Designing a binder for the DUF6883 domain protein of Caulobacter

What should a small protein do with a tryptophan that sits on a loop and offers a broad aromatic face? That is the only tryptophan in this site, and its surroundings are just as striking: lysines, arginines and histidines crowd around it, with a few greasy patches between them. The target is a DUF6883 domain-containing protein from Caulobacter, and the binder is a minibinder of 64 residues.

Target sequence: MKLPGGESVQIDPRKLVDYALSPTHPVGKHKARLFASRLGLTQADAPALEAALRIAAASQDATLIKSDAWGQRWQIDFMFQFGALSAMITSGWIVPADGSAVRLTSVFIARDPG

Starting binder sequence: SFMAFLQRLSIEGDFTEEEIERLIRLGLPEPGMTKEDLWSGIKAEFDDFPPEKLELMRRVLEAQ

Co-folded model of the target and the binder:
Amino acid sequence: MKLPGGESVQIDPRKLVDYALSPTHPVGKHKARLFASRLGLTQADAPALEAALRIAAASQDATLIKSDAWGQRWQIDFMFQFGALSAMITSGWIVPADGSAVRLTSVFIARDPG
Amino acid sequence: SFMAFLQRLSIEGDFTEEEIERLIRLGLPEPGMTKEDLWSGIKAEFDDFPPEKLELMRRVLEAQ
């Protein structure tokens, strides 16, 4: 099943640069550490991650997590290769009920299953 | 404390088990983490919540 409206998503670059890839954000630094250690990917590489997220949103299978009066939350897991390294990425998306554009809500290196 | 925050949300709210797990996945608070620090992470992770649900989270956090 594909993300509805996934061909025209919105990705706020601040969620990447100022949070998920930020080594100084009080919470996001934990995400940033994994991007750096697993992929060698840092804040300067945010455009590469954004491009991968746009491609994934348009092409990968997505899982509907929850639907409510405000919209639908979807998850896309995809393998991302950056240079010689690769890792599984988990991304969260919102499909707003009001018909506004689908947008990225979260992104992080997928956790090991155990 | 973060545990008190989670406990209060569980009592007051319409938070599903999945939503509480998302809060736990923010990472445990580090020594010296302020309410403002934690709130910045909540806003970044939960911008898919309706404004009223985010405001409830903010109120509960500030009451700690």
């Amino acid at each position: 099943m594909k993300l509805p409206g996934g061909e025209s998503v919105q990705i706020d670059p601040r969620k990447l640069v100022d949070y998920a890839l930020s080594p100084t954000h009080p919470v996001g630094k934990h995400k940033a550490r994994l991007f750096a250690s697993r992929l060698g990917l840092t804040q300067a590489d945010a455009p590469a991650l954004e491009a991968a997220l746009r491609i994934a949103a348009a092409s990968q299978d997505a899982t509907l997590i929850k639907s409510d009066a405000w919209g639908q939350r979807w998850q896309i897991d995809f393998m991302f290769q950056f240079g010689a390294l690769s890792a599984m990425i988990t991304s969260g998306w919102i499909v707003p009920a009001d018909g506004s554009a689908v947008r990225l809500t979260s992104v992080f290196i997928a956790r090991d299953p155990g | 404390s973060f545990m008190a925050f989670l406990q209060r949300l569980s009592i007051e709210g319409d938070f599903t088990e999945e939503e509480i797990e998302r809060l736990i996945r923010l990472g445990l608070p580090e020594p010296g983490m302020t309410k403002e620090d934690l709130w910045s992470g909540i806003k970044a992770e939960f911008d898919d919540f309706p404004p009223e649900k985010l405001e409830l989270m903010r109120r509960v956090l500030e009451a700690q």

The tryptophan is W70 of the target. In the starting model, the binder's P50 and E52 rest against it. Around it, binder acids face target bases: E18 pairs with R73, E19 with K66, E30 with K29, E45 with K31, and D47 with both K15 and R103. The binder's L26 covers the target's V27. Structures and binding effects alike are computed, taken from a structure prediction model's scoring of the interface; none is measured.

In each round, mutations are made in the parent sequence, the best design so far. What would you guess each time?

1. Does the D37L/D48I variant lose affinity for the target? Prediction: yes, affinity is lost. Both mutations trade an acid for a greasy side chain. In the parent sequence, D37 on helix 3 lies against the target's P26, while D48, in the following loop, forms a salt bridge with R73 and touches I94 and T105. Neither new side chain is placed with confidence. Losing negative charge beside R73 probably hurts, but the two mutations are not separated. The parent sequence stays.

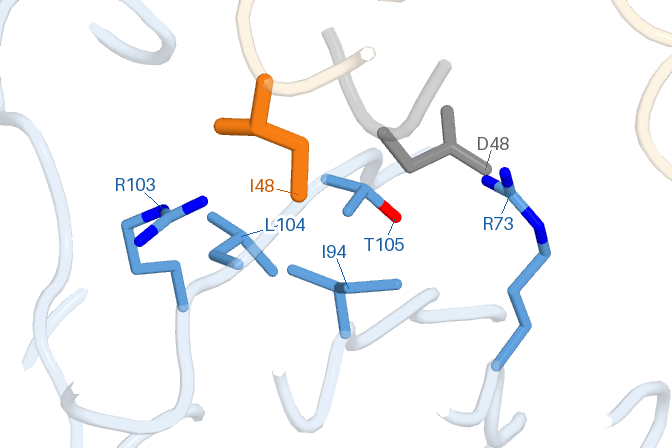
D48I, with the old side chain in gray, the new one in orange and target residues R73, I94, R103, L104 and T105 in blue. These views use one predicted model apiece and draw its polar contacts as dashes; some don't hold up in repeat predictions, and the text doesn't count them.

2. Is the S40N variant a weaker or stronger partner for the target? Prediction: weaker, it appears. S40 sits on helix 3 of the binder and hydrogen-bonds to the target's H25. Asparagine is also polar, but it is larger, and the model gives it no reliable position. Perhaps the extra size is poorly accommodated here. The parent sequence is unchanged.

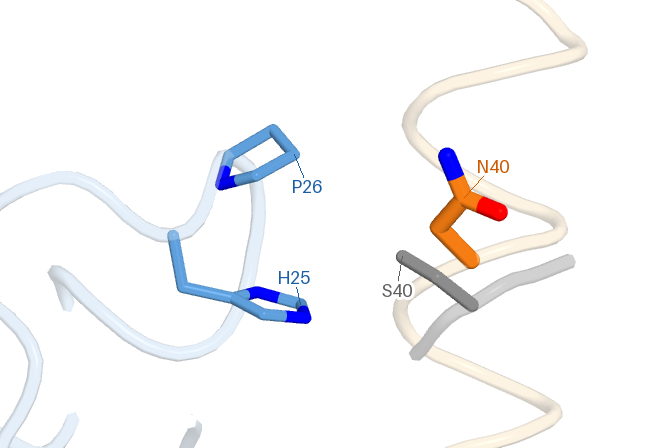
S40N on the binder, near target residues H25 and P26.

3. A simple question: after the E18Y/R25Q mutations, does binding to the target go down? Prediction: no, it stays level. Both positions are on helix 2. E18 gives up its salt bridge with R73; Y18 instead lies against I65 and hydrogen-bonds to Q75. R25 only comes near R111, whereas Q25 rests against it. Tyrosine can offer both an aromatic surface and a polar group, so the new contacts may offset the lost charge pair. The pair is not carried forward.

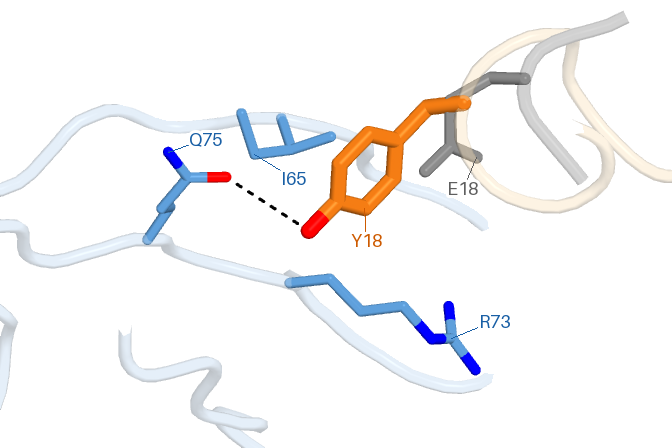
E18Y on the binder, with target residues I65, R73 and Q75.

4. Does binding rise after E30N? Prediction: no, it stays flat. E30 is in the loop after helix 2, where it forms a salt bridge with the target's K29 and a hydrogen bond to H30. Asparagine keeps polarity but drops the charge. Its position is uncertain, so the contacts cannot show what makes up for the lost salt bridge. E30 remains in the parent sequence.

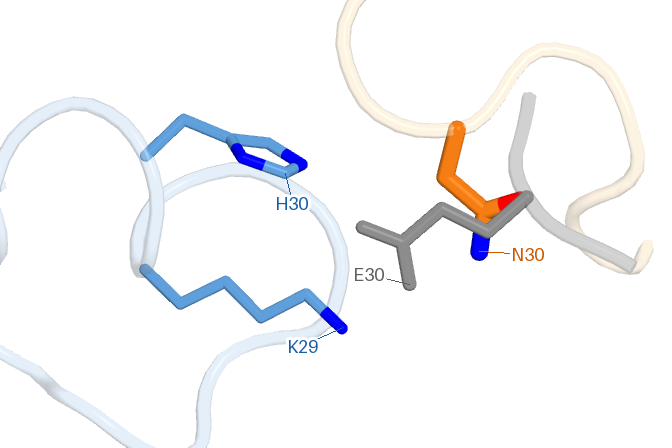
E30N, laid onto the earlier design's pose, beside target residues K29 and H30.

5. Same position, smaller side chain: does the E30A variant gain or lose affinity compared with the parent sequence? Prediction: it loses affinity. Alanine can make neither the salt bridge with K29 nor the side-chain hydrogen bond to H30, and its own placement is unsure. Set beside the level result for asparagine, this suggests that polarity matters here, perhaps more than full charge. E30 stays again.

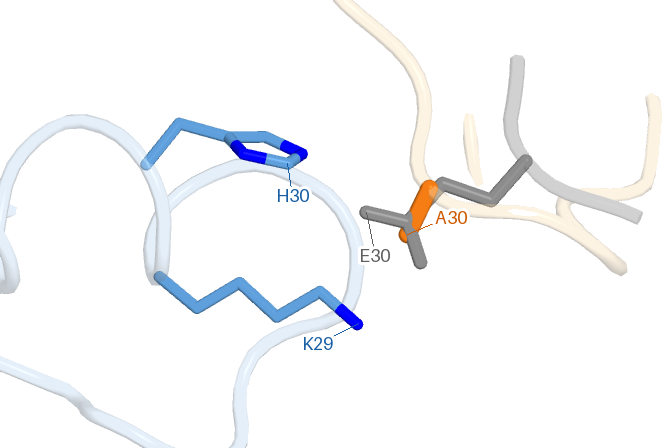
E30A on the binder, facing target residues K29 and H30.

6. Does the E12T/A44I variant lose affinity for the target? Prediction: no, it gains affinity. Position 12, on helix 1, has no steady target contact before or after. Position 44, on helix 3, keeps its backbone hydrogen bond to K15 and its contact with Y19, while the larger isoleucine also reaches the side of K15. Added greasy surface is a plausible reason for the gain, though E12T came along and its share is unknown. Both mutations enter the parent sequence.

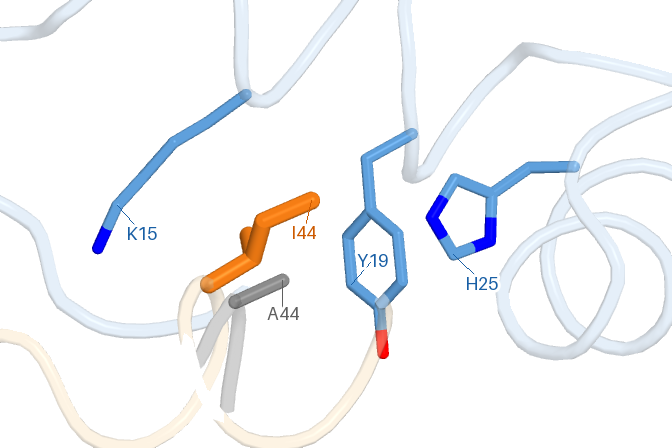
A44I on the binder, against target residues K15, Y19 and H25.

7. Is the S10A variant a weaker or stronger partner for the target? Prediction: apparently neither. S10 is on helix 1, without a steady target contact, and A10 has none either. Removing a small polar group away from the interface would be expected to matter little. The parent sequence keeps S10.

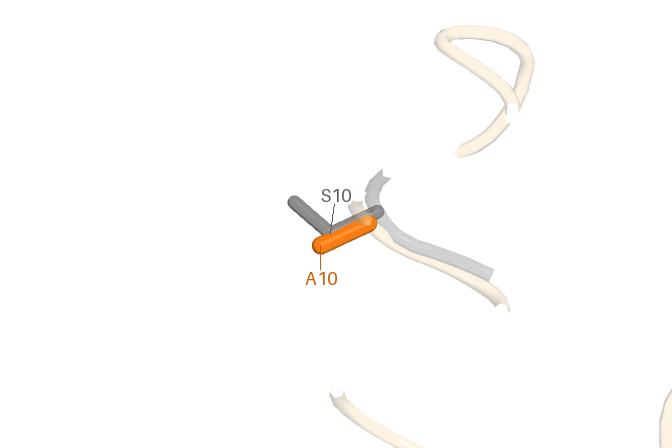
S10A on the binder, with no target residue close enough to be drawn.

8. After the D37G/D47N mutations, does binding to the target go down? Prediction: yes, it goes down, and by a large margin. D37 touches P26. D47, in the loop after helix 3, bridges K15 and R103 with its charge, and its backbone hydrogen-bonds to R103. Asparagine has no charge to offer these two bases, a likely part of the loss. Still, neither new residue is confidently placed, and glycine at 37 may contribute too. Both aspartates stay.

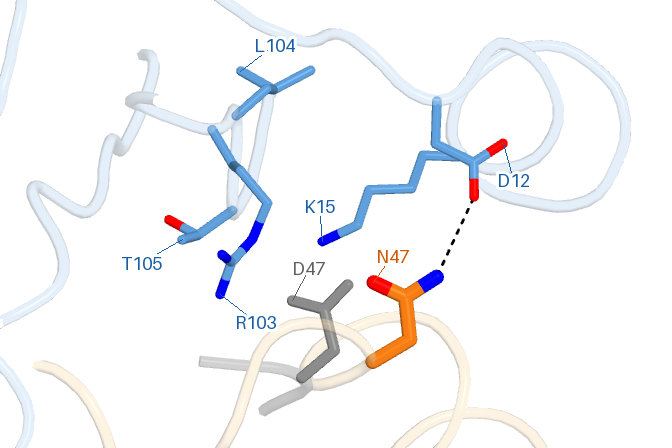
D47N on the binder, near target residues D12, K15, R103, L104 and T105.

9. Does binding rise after M33L? Prediction: yes, it rises, and strongly. M33 lies in the loop before helix 3, only grazing P26 and V27. L33 settles against P26, and the neighboring P29 now meets H30. The hydrogen bond from S40 to H25 disappears, yet the predicted balance is strongly favorable. Both side chains are greasy, so the likely benefit is a better fit of leucine's shape to the proline. M33L joins E12T and A44I in the parent sequence.

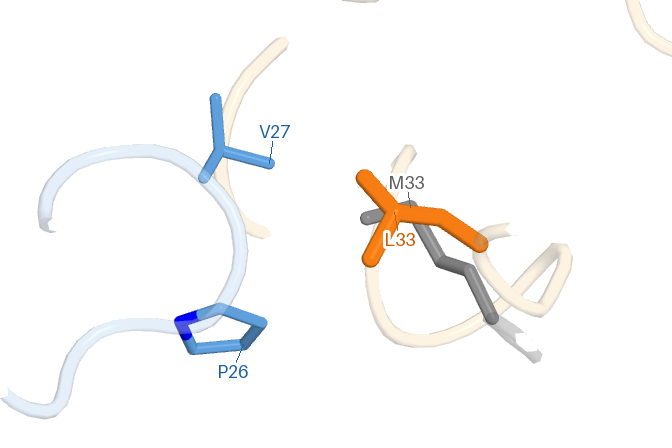
M33L on the binder, with target residues P26 and V27.

10. Does the L6M/Q7E variant gain or lose affinity compared with the parent sequence? Prediction: it loses affinity. Neither helix 1 position has a steady target contact beforehand. Now M6 meets V27, E7 meets F108, and F2 and M3 also reach the target. But the whole pose shifts, and E18 and E19 lose their salt bridges with R73 and K66. The new contacts may not repay those lost charge pairs. Which mutation drives the shift cannot be told from this pair. The parent sequence stands.

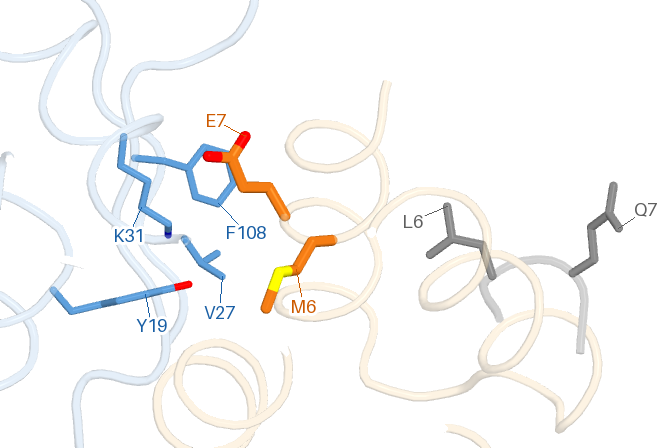
L6M and Q7E, with the old binder laid onto the new pose, near target residues Y19, V27, K31 and F108.

11. Does the E30M variant lose affinity for the target? Prediction: yes, a great deal of affinity is lost. Methionine touches V27 and H30, but cannot replace the salt bridge with K29 or the hydrogen bond to H30. P29 also loses its contact with H30. Greasy contact seems a poor exchange for polarity here, in line with the alanine result. E30 is retained.

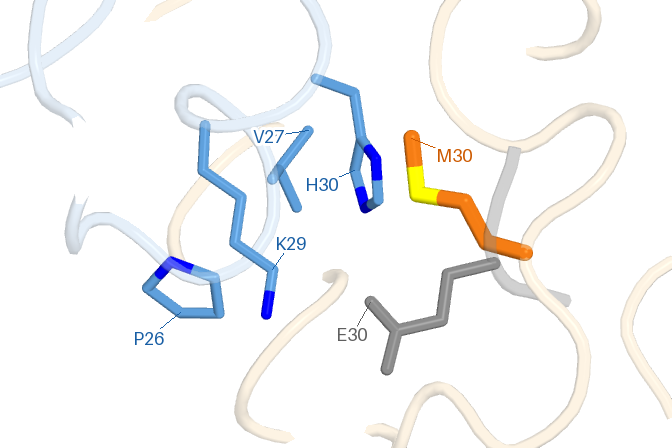
E30M on the binder, among target residues P26, V27, K29 and H30.

12. Is the F5Y/Q7E variant a weaker or stronger partner for the target? Prediction: weaker, it appears. Position 5, on helix 1, makes no steady target contact with either side chain. E7 reaches K31 and F108, F2 and M3 approach V27, and M3 also meets H30. The pose shifts once more, and the salt bridges of E18 and E19 vanish, a probable cost. The parent sequence does not change.

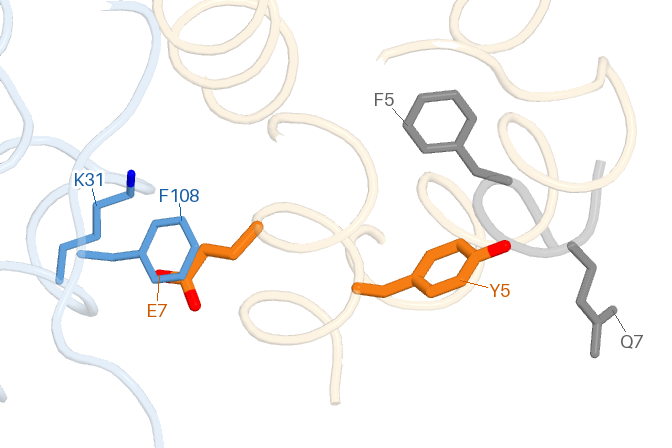
F5Y and Q7E, with the old binder laid onto the new pose, near target residues K31 and F108.

13. Now Q7E alone: does binding to the target go down? Prediction: yes, it goes down. E7 gains a salt bridge with R111 and contacts with K31 and F108, which sounds attractive on a basic surface. Yet the pose shifts, and E18 and E19 again lose their partners R73 and K66. One new charge pair probably does not pay for two lost ones. This mutation alone is enough for both the shift and a predicted loss. Q7 stays.

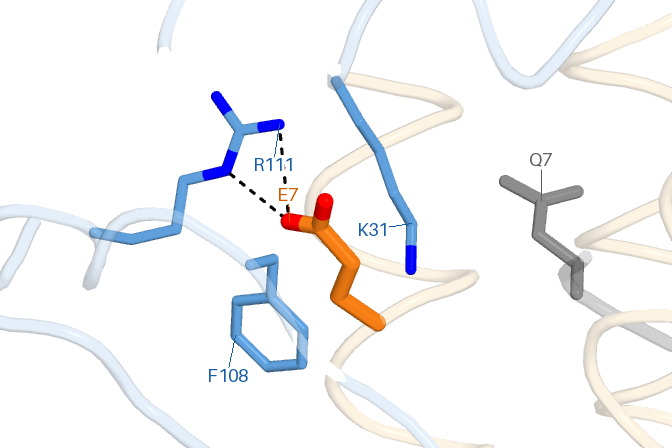
Q7E, with the old binder laid onto the new pose, near target residues K31, F108 and R111.

14. Does binding rise after F49V? Prediction: no, it falls. F49 is in the loop before helix 4 and has no steady target contact; V49 merely comes near W70. D48 even regains a salt bridge with R73. The contacts do not explain the loss. F49 is kept.

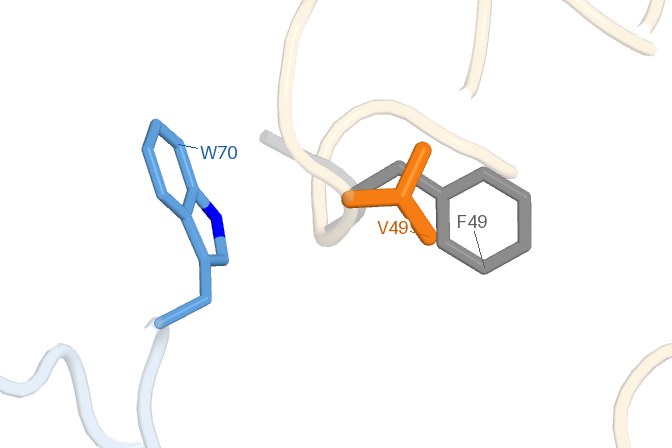
F49V on the binder, with target residue W70.

15. Does the E52D variant gain or lose affinity compared with the parent sequence? Prediction: neither; affinity is conserved. E52, on helix 4, is only marginally in touch with W70, and the shorter D52 gives up even that. The charge is the same and little contact was at stake, so a level result is reasonable. E52 remains.

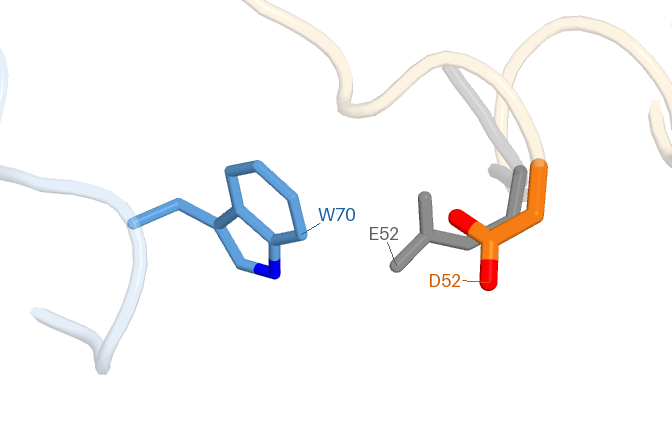
E52D on the binder, near target residue W70.

16. Does the L6M variant lose affinity for the target? Prediction: yes, and the loss is large. Neither L6 nor M6 has a steady target contact, and D48 gains a salt bridge with R73. Nothing in the contacts accounts for the fall. The parent sequence keeps L6.

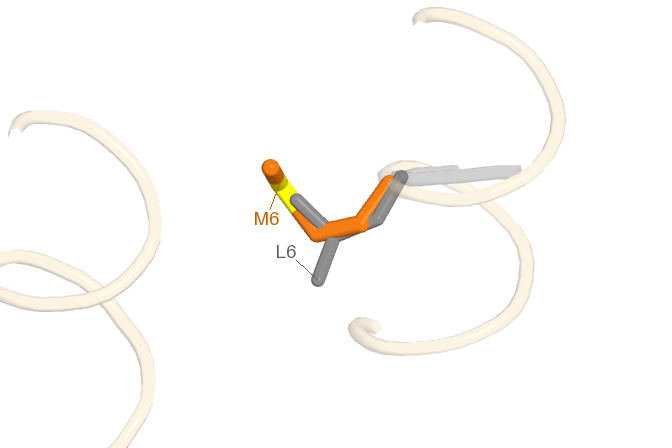
L6M on the binder, with no target residue close enough to be drawn.

The best design overall is therefore the starting sequence with E12T, A44I and M33L, predicted to bind far better than the start.

Final binder sequence: SFMAFLQRLSITGDFTEEEIERLIRLGLPEPGLTKEDLWSGIKIEFDDFPPEKLELMRRVLEAQ

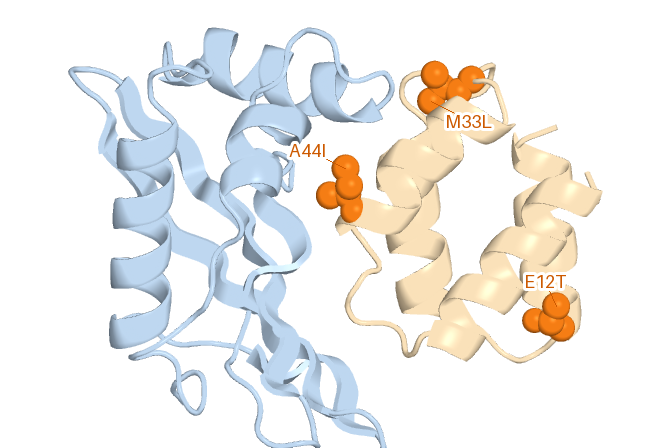
The whole final complex, with the target in pale blue, the binder in pale orange and the side chains that differ from the start as orange spheres.

So what does this target want from a binder? The predictions favor acids facing its bases: E18 toward R73, E19 toward K66, E45 toward K31, and D47 toward K15 and R103. E19 and E45 were never mutated, and D47 only together with D37, so their individual weight is uncertain. Position 18 has some freedom, since tyrosine held level alongside R25Q. Position 30, beside K29 and H30, favors a polar side chain: glutamate or asparagine, not alanine or methionine.

Between the charges, greasy side chains suit the gaps. Leucine at 33, against P26, has the clearest support. Isoleucine at 44, against K15 and Y19, is promising, though it was tested only with E12T. L26 over V27 and P50 against W70 look sensible but are untested.

What is best avoided? The predictions speak against asparagine at 40, and against removing the acids at 37 and 48 together, or at 37 and 47 together. They also speak against a new acid at position 7, which draws the binder away from its E18 and E19 pairings. Finally, L6 and F49 are better left alone, even though they hardly meet the target: a residue can matter to the prediction without touching the partner.